Side chains at the interface of a minibinder and a bacterial CoA-binding protein

The binder covers a mixed surface on its target, a bacterial CoA-binding domain-containing protein: a strand with backbone available for pairing, a hydrophobic patch beside it, and charged side chains around the rim.

Target sequence: MAKKEFALSGASADPSKYGNIILKKMSRNGYNVFPVNSVETAIDGITCFANIDSLPEEIKFINFVTAPKRSIRLLGACVRKGIEIAWFQPGAYDCAVIGEYESAGIRTIYGPCIMVAAQTCS

Starting minibinder, 84 residues: MEVLLQLDFSYNGRRATIYFIRDGNKYFVDVERKGKTIRALLDDNFNLELVEMSSNISLKLAKEMLEILEVIEELVKLFGLSLQ

A model of the two together, with the target as the first chain:
Amino acid sequence: MAKKEFALSGASADPSKYGNIILKKMSRNGYNVFPVNSVETAIDGITCFANIDSLPEEIKFINFVTAPKRSIRLLGACVRKGIEIAWFQPGAYDCAVIGEYESAGIRTIYGPCIMVAAQTCS
Amino acid sequence: MEVLLQLDFSYNGRRATIYFIRDGNKYFVDVERKGKTIRALLDDNFNLELVEMSSNISLKLAKEMLEILEVIEELVKLFGLSLQ
Repeated sequence: MAKKEFALSGASADPSKYGNIILKKMSRNGYNVFPVNSVETAIDGITCFANIDSLPEEIKFINFVTAPKRSIRLLGACVRKGIEIAWFQPGAYDCAVIGEYESAGIRTIYGPCIMVAAQTCS
Repeated sequence: MEVLLQLDFSYNGRRATIYFIRDGNKYFVDVERKGKTIRALLDDNFNLELVEMSSNISLKLAKEMLEILEVIEELVKLFGLSLQ
């Protein structure tokens, strides 16, 4: 049985935003999603974490739906938390973001939306 | 043969394109880097077993691609992909 857990940076209470769509779709498909949102205490009944530093220590995988400028600013927190893999949504990265994460030793995934993985999970 | 997912992967200057492929009842992961490809069979326990590689692949390049495959195996186990 896979662990099926990841943090979602850029989680949103706005149902029109990808940060909400990803949270709902992946949660409905059996993923333990750990939403990061500095304003909301919960989104659709799922408890939020105010920042990356507050995430459980076992969380090693993060999905970014934040703009590139935000994604780059979160690198320090990712390093401190011990994040090992970052999956960047379309629109969440540029060459600088990928380069900085790689230089910090964090493995990067980019291209497709993470929700494609929900289509292959039973 | 159907490509289910294509990912661009980068780690410490090693860039590769990863393909998840269905061919009949079998699932494969291909790692493509510098014009060469290795192919691993994805089993029901989320393990990857190398089954093919391009001809004339250098030992250095093969090692780099296998390291990438190991990270992908970690991702598949973490993500819980079911390709049944």

The binder's first strand pairs with the target's, Asp8 with target Tyr110 and Ser10 with target Thr108. Its first helix lays Leu75, Leu78 and Phe79 against the patch around target Phe61. All structures and binding effects here are computed predictions, and none has been measured. Each candidate is made from, and compared with, the best design so far, called the parent.

Q: What does Ser10Ala+Glu74Ile do?

A: It ranks lower. In the parent, binder Ser10 hydrogen-bonds to target Glu102, and Glu74 on the binder's helix forms a salt bridge with target Arg107. Neither nonpolar replacement can make such bonds, but the candidate has no reliable modelled placement, and neither mutation can be blamed alone.

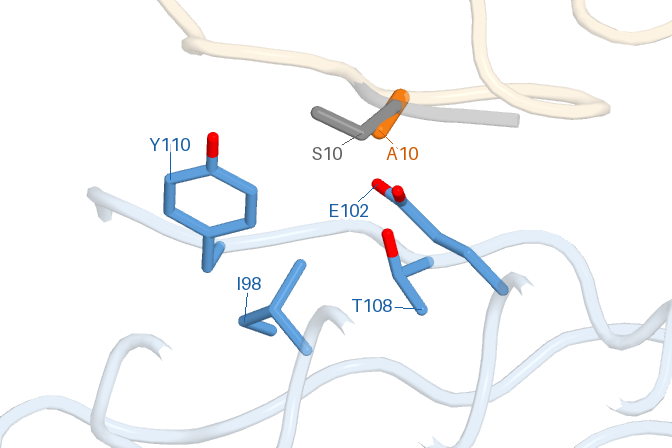
Ser10Ala overlaid on the parent's pose near target Glu102 and Thr108, with the old side chain gray, the new one orange and target residues blue. The close-ups each come from a single predicted structure, whose polar contacts are dashed; a bond that most other predictions lack is treated as absent in the text.

Q: How does Asp8Ile+Gly80Ile fare?

A: Predicted affinity decreases. Binder Asp8 originally rests against target Tyr110, while Gly80, at the end of the binder's helix, grazes target Ala2 and Lys4. Both positions gain a branched hydrophobic side chain, but the resulting complex is too uncertain to reveal a cause.

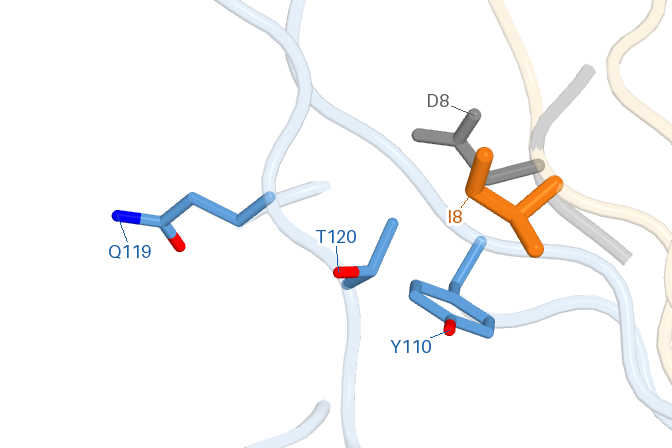
Asp8Ile with target Tyr110, Gln119 and Thr120.

Q: What about Gln6Trp+Leu7Trp, on the binder's first strand?

A: This candidate is less likely to bind, by the model. Binder Gln6 only brushes target Pro112, whereas Leu7 nestles among target Trp87, Ile109 and Pro112. Two bulky rings may crowd the paired strands, though there is no dependable pose to confirm it.

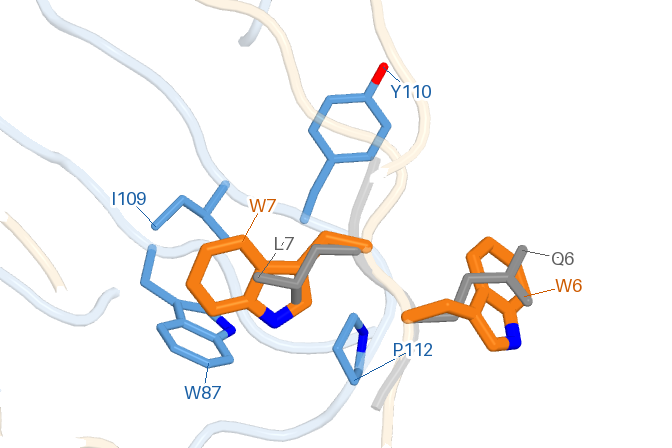
Gln6Trp+Leu7Trp overlaid on the parent's pose, with target Trp87, Ile109, Tyr110 and Pro112.

Q: What follows from Leu78Glu, on the binder's helix?

A: The ranking is about the same, and the parent stays. Glutamate gives up leucine's contact with target Phe61 but forms a salt bridge and a backbone hydrogen bond with target Lys3. The polar gain plausibly offsets the hydrophobic loss.

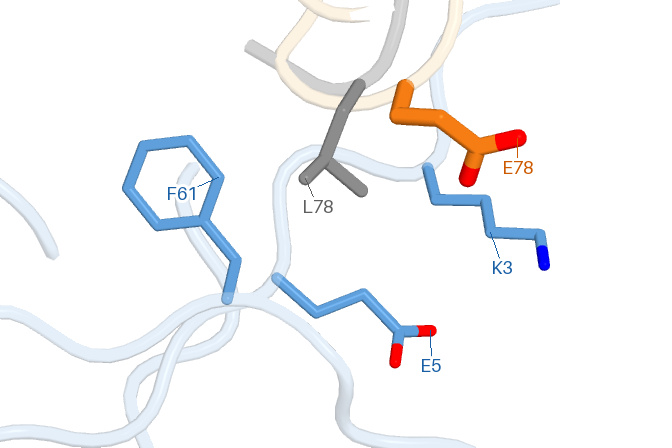
Leu78Glu with target Lys3, Glu5 and Phe61.

Q: Where does Arg15Met+Gly80Tyr land?

A: It ranks below the parent. Arg15, on the binder's second strand, hydrogen-bonds to target Tyr110, and methionine lacks its donor groups. Tyrosine meanwhile adds bulk near target Ala2 and Lys4. Either could matter, as the model cannot place this candidate with confidence.

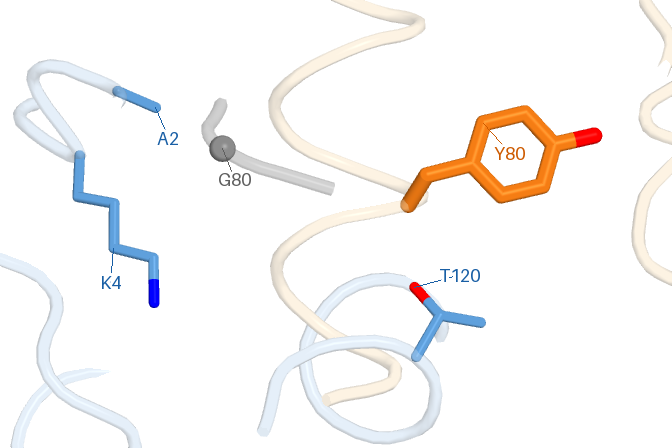
Gly80Tyr overlaid on the parent's pose, with target Ala2, Lys4 and Thr120.

Q: What is the effect of Glu74Asp?

A: It is predicted to impair binding. Aspartate keeps the charge but is one carbon shorter, so it may reach target Arg107 less well. That remains an inference without a trustworthy pose, though it fits the earlier candidate containing Glu74Ile.

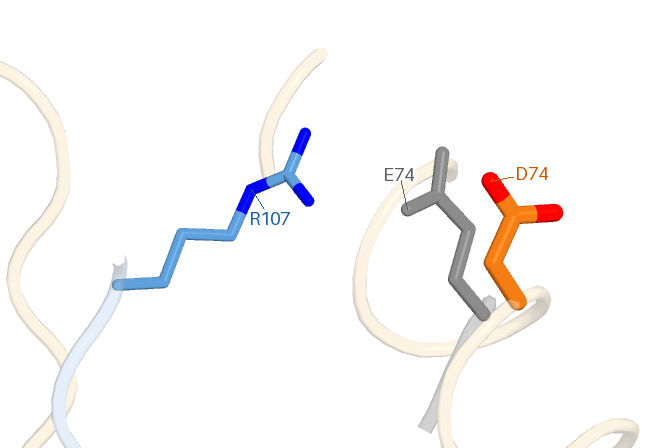
Glu74Asp with target Arg107.

Q: How does Asp8Phe+Leu78Phe compare?

A: Predicted affinity increases greatly, and this becomes the parent. Binder Phe8 keeps the backbone hydrogen bond to target Tyr110 and now lies against Gly111 as well. Binder Phe78 retains contact with target Lys3 and Phe61 and adds Glu5, while losing a backbone bond to Lys4. Some first-strand contacts also go, including binder Leu7 with target Trp87. The broad rings probably bury enough surface to outweigh these losses, but their shares cannot be separated.

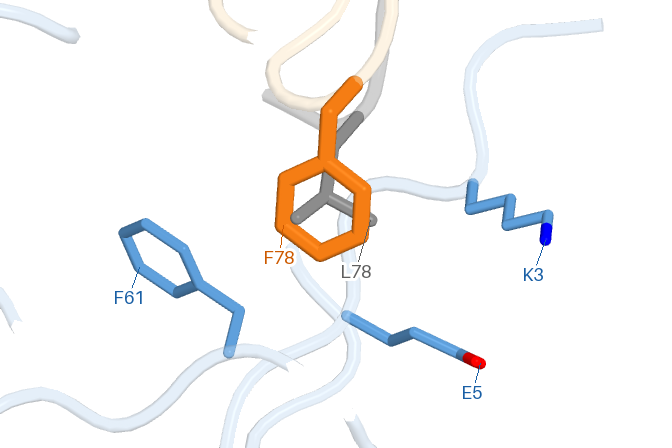
Leu78Phe with target Lys3, Glu5 and Phe61.

Q: What does Phe9Tyr+Ser82Gln do?

A: Predicted binding is essentially unchanged, so neither mutation is kept. Binder Tyr9 holds the contact with target Ile109 and adds Arg107, and Gln82, in the binder's tail, reaches target Gln119. Additional contacts need not raise a design's rank.

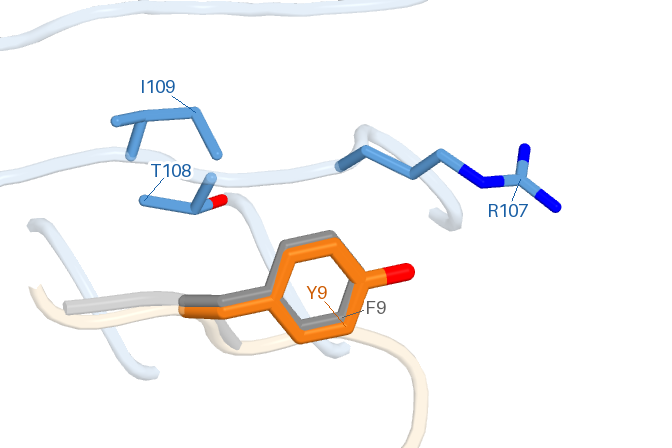
Phe9Tyr with target Arg107, Thr108 and Ile109.

Q: And Gly80Tyr on its own?

A: It ranks about level with the parent and is set aside. Tyrosine meets target Cys121, where glycine has no consistent partner. This tolerance casts suspicion on Arg15Met in the earlier pair, although the parent has changed since.

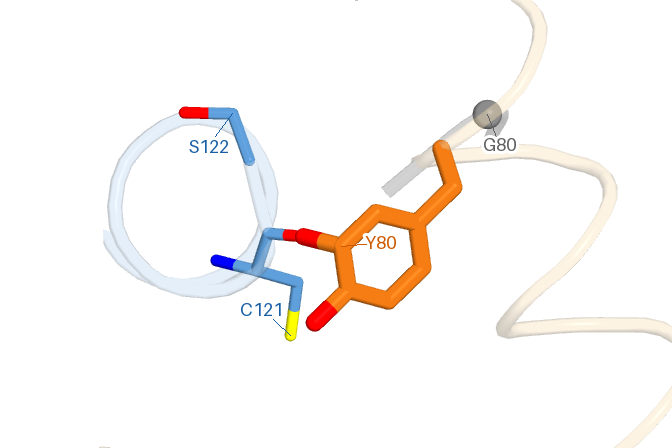
Gly80Tyr with target Cys121 and Ser122, the parent overlaid on the candidate's pose.

Q: What comes of Arg15Leu+Phe79Tyr?

A: The pair is predicted to diminish binding. In this parent, binder Arg15 forms a salt bridge with target Glu102, which leucine cannot do. Binder Phe79 sits among target Tyr31, Phe61, Trp87 and Ile114, whereas tyrosine lies against Phe61 and Ile85, and neighbouring binder Phe78 loses hold of target Phe61. A hydroxyl may suit this hydrophobic pocket poorly, but the lost charge could also be responsible.

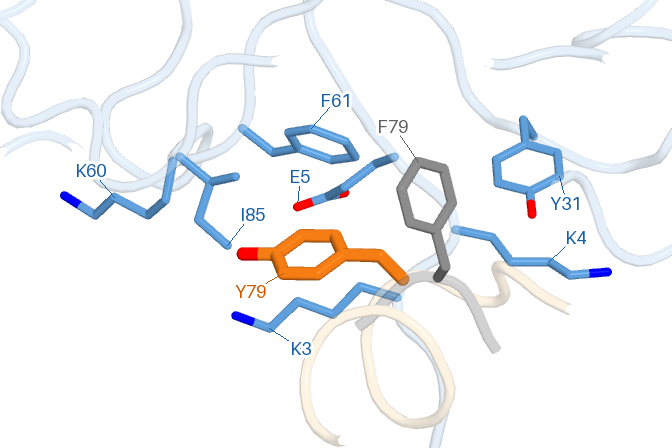
Phe79Tyr with target residues including Tyr31, Phe61 and Ile85.

Q: How does Leu81Ser, just past the binder's helix, fare?

A: It ranks higher and is carried forward. Leucine only skims target Ala117, and serine only skims target Lys4. Elsewhere, binder Phe79 trades target Phe61 for Ala117, and binder Asn12 gains a backbone hydrogen bond to target Glu102. A small polar residue may suit this loosely engaged loop and let Phe79 settle differently.

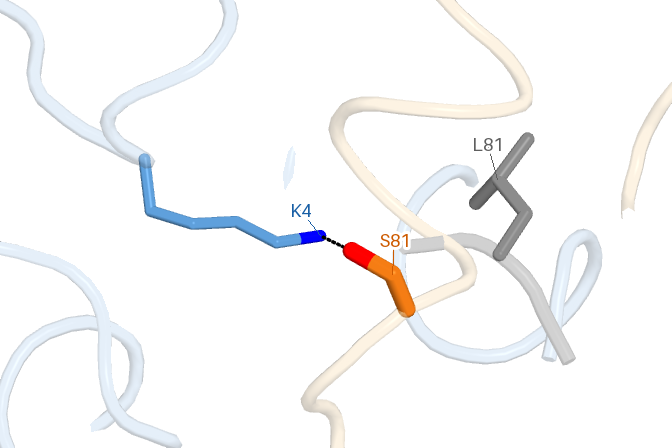
Leu81Ser with target Lys4, the parent overlaid on the candidate's pose.

Q: What about Asn12Arg, in the loop after the binder's first strand?

A: It is predicted to improve binding and joins the parent. Arginine preserves the backbone bond to target Glu102 and adds contact with target Gly105. Positive charge near a glutamate could help, though Arg12 forms no salt bridge.

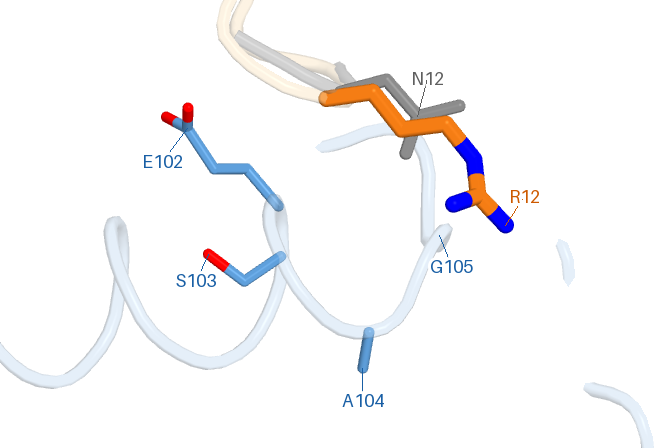
Asn12Arg with target Glu102, Ser103, Ala104 and Gly105.

Q: Where does Ser10Ala+Tyr27Lys land?

A: By the model it is more likely to bind, and both mutations are kept. Binder Ala10 loses serine's hydrogen bond to target Glu102 but still touches that residue and keeps its backbone pairing with target Thr108. Lys27, on the binder's third strand, makes glancing contact with target Thr120, where tyrosine has no steady partner, and binder Phe79 gains a backbone hydrogen bond to target Lys4. These contacts do not settle which mutation helps. The serine hydroxyl is evidently dispensable here, which points toward Glu74Ile as the liability in the first candidate.

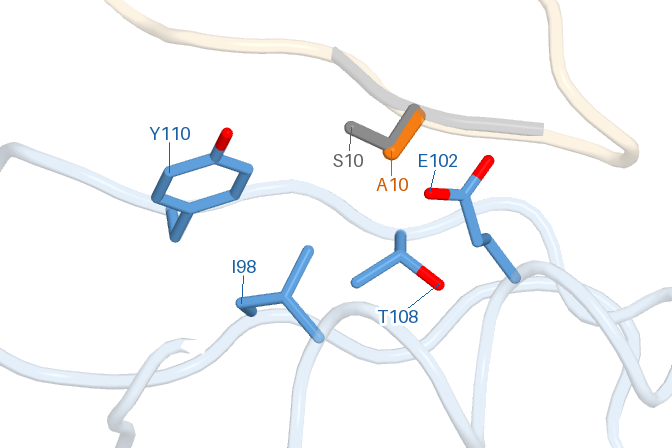
Ser10Ala with target Ile98, Glu102, Thr108 and Tyr110.

Q: What is the effect of Ser82Glu?

A: Predicted affinity holds about steady, and the parent stays. Binder Ser82 lightly touches target Lys4, but glutamate makes no lasting contact despite its complementary charge, perhaps because the tail is mobile.

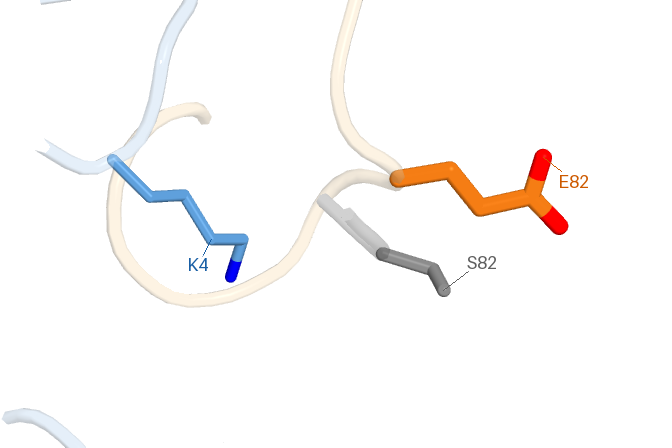
Ser82Glu with target Lys4.

Q: What happens with the reversal, Arg12Asn?

A: It ranks about the same, so binder Arg12 remains. The contact with target Gly105 disappears, while the backbone bond to target Glu102 persists. Arginine's earlier advantage may therefore depend on the surrounding sequence, and the contacts do not explain the difference.

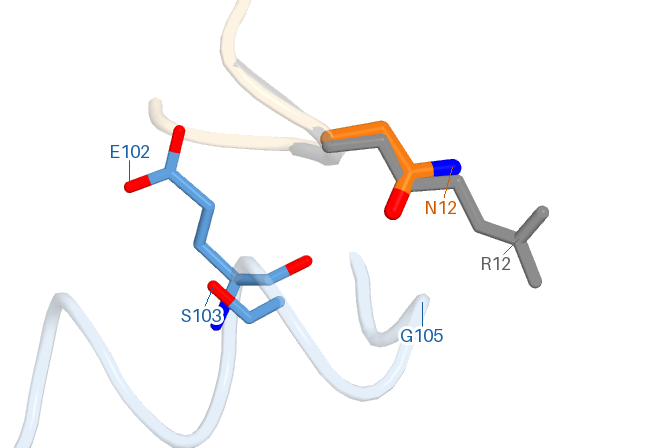
Arg12Asn with target Glu102, Ser103 and Gly105.

Q: How does Phe46Gly+Ser81Glu compare?

A: Predicted binding hardly moves, and neither mutation is adopted. Phe46, on the binder's fifth strand, has only a marginal contact with target Cys121 to lose. Binder Ser81 by now makes a backbone hydrogen bond to target Lys4, and glutamate preserves it.

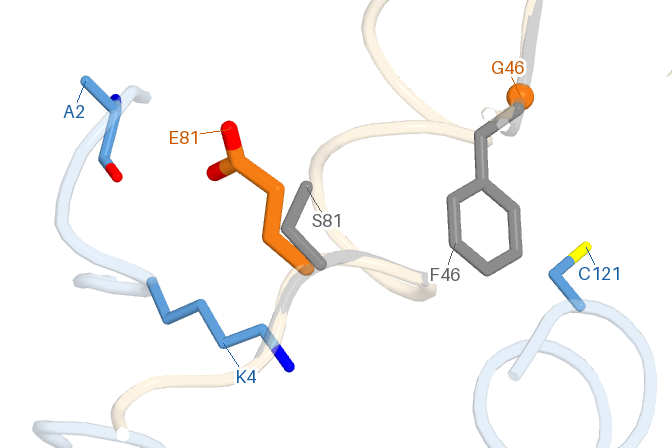
Phe46Gly+Ser81Glu with target Ala2, Lys4 and Cys121.

The best design overall carries Asp8Phe+Ser10Ala+Asn12Arg+Tyr27Lys+Leu78Phe+Leu81Ser. It ranks far higher than the start, and its interface is predicted with confidence.

Final sequence: MEVLLQLFFAYRGRRATIYFIRDGNKKFVDVERKGKTIRALLDDNFNLELVEMSSNISLKLAKEMLEILEVIEELVKFFGSSLQ

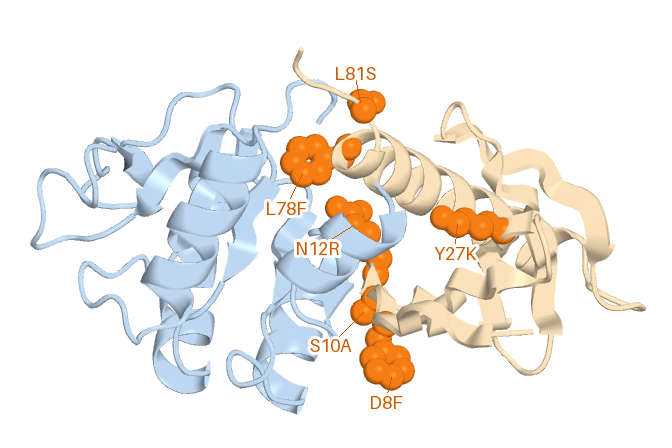
The whole final complex, target pale blue and binder pale orange, with side chains that differ from the start as orange spheres.

The predictions favor a binder that pairs its backbone with target Thr108 and Tyr110 and covers the adjoining patch with hydrophobic side chains. On the binder's strand, that means leucine at 7, an aromatic ring at 9 and a small residue at 10. On its helix, Leu75 and Phe79 cover the area around target Trp87. Phenylalanines at binder positions 8 and 78, introduced together, bring the largest predicted gain.

At the rim, the predictions favor keeping binder Glu74, which starts out paired with target Arg107, and binder Arg15, which ends up paired with target Glu102. Binder position 81 does well with a polar residue, while 12, 80 and 82 allow some latitude. The changes to avoid, by the model, are shortening Glu74 and placing tryptophans at both 6 and 7. Replacing Arg15 with a nonpolar residue, adding a hydroxyl to Phe79, and putting isoleucine at 8, 74 or 80 also call for caution, though each is seen only alongside another mutation.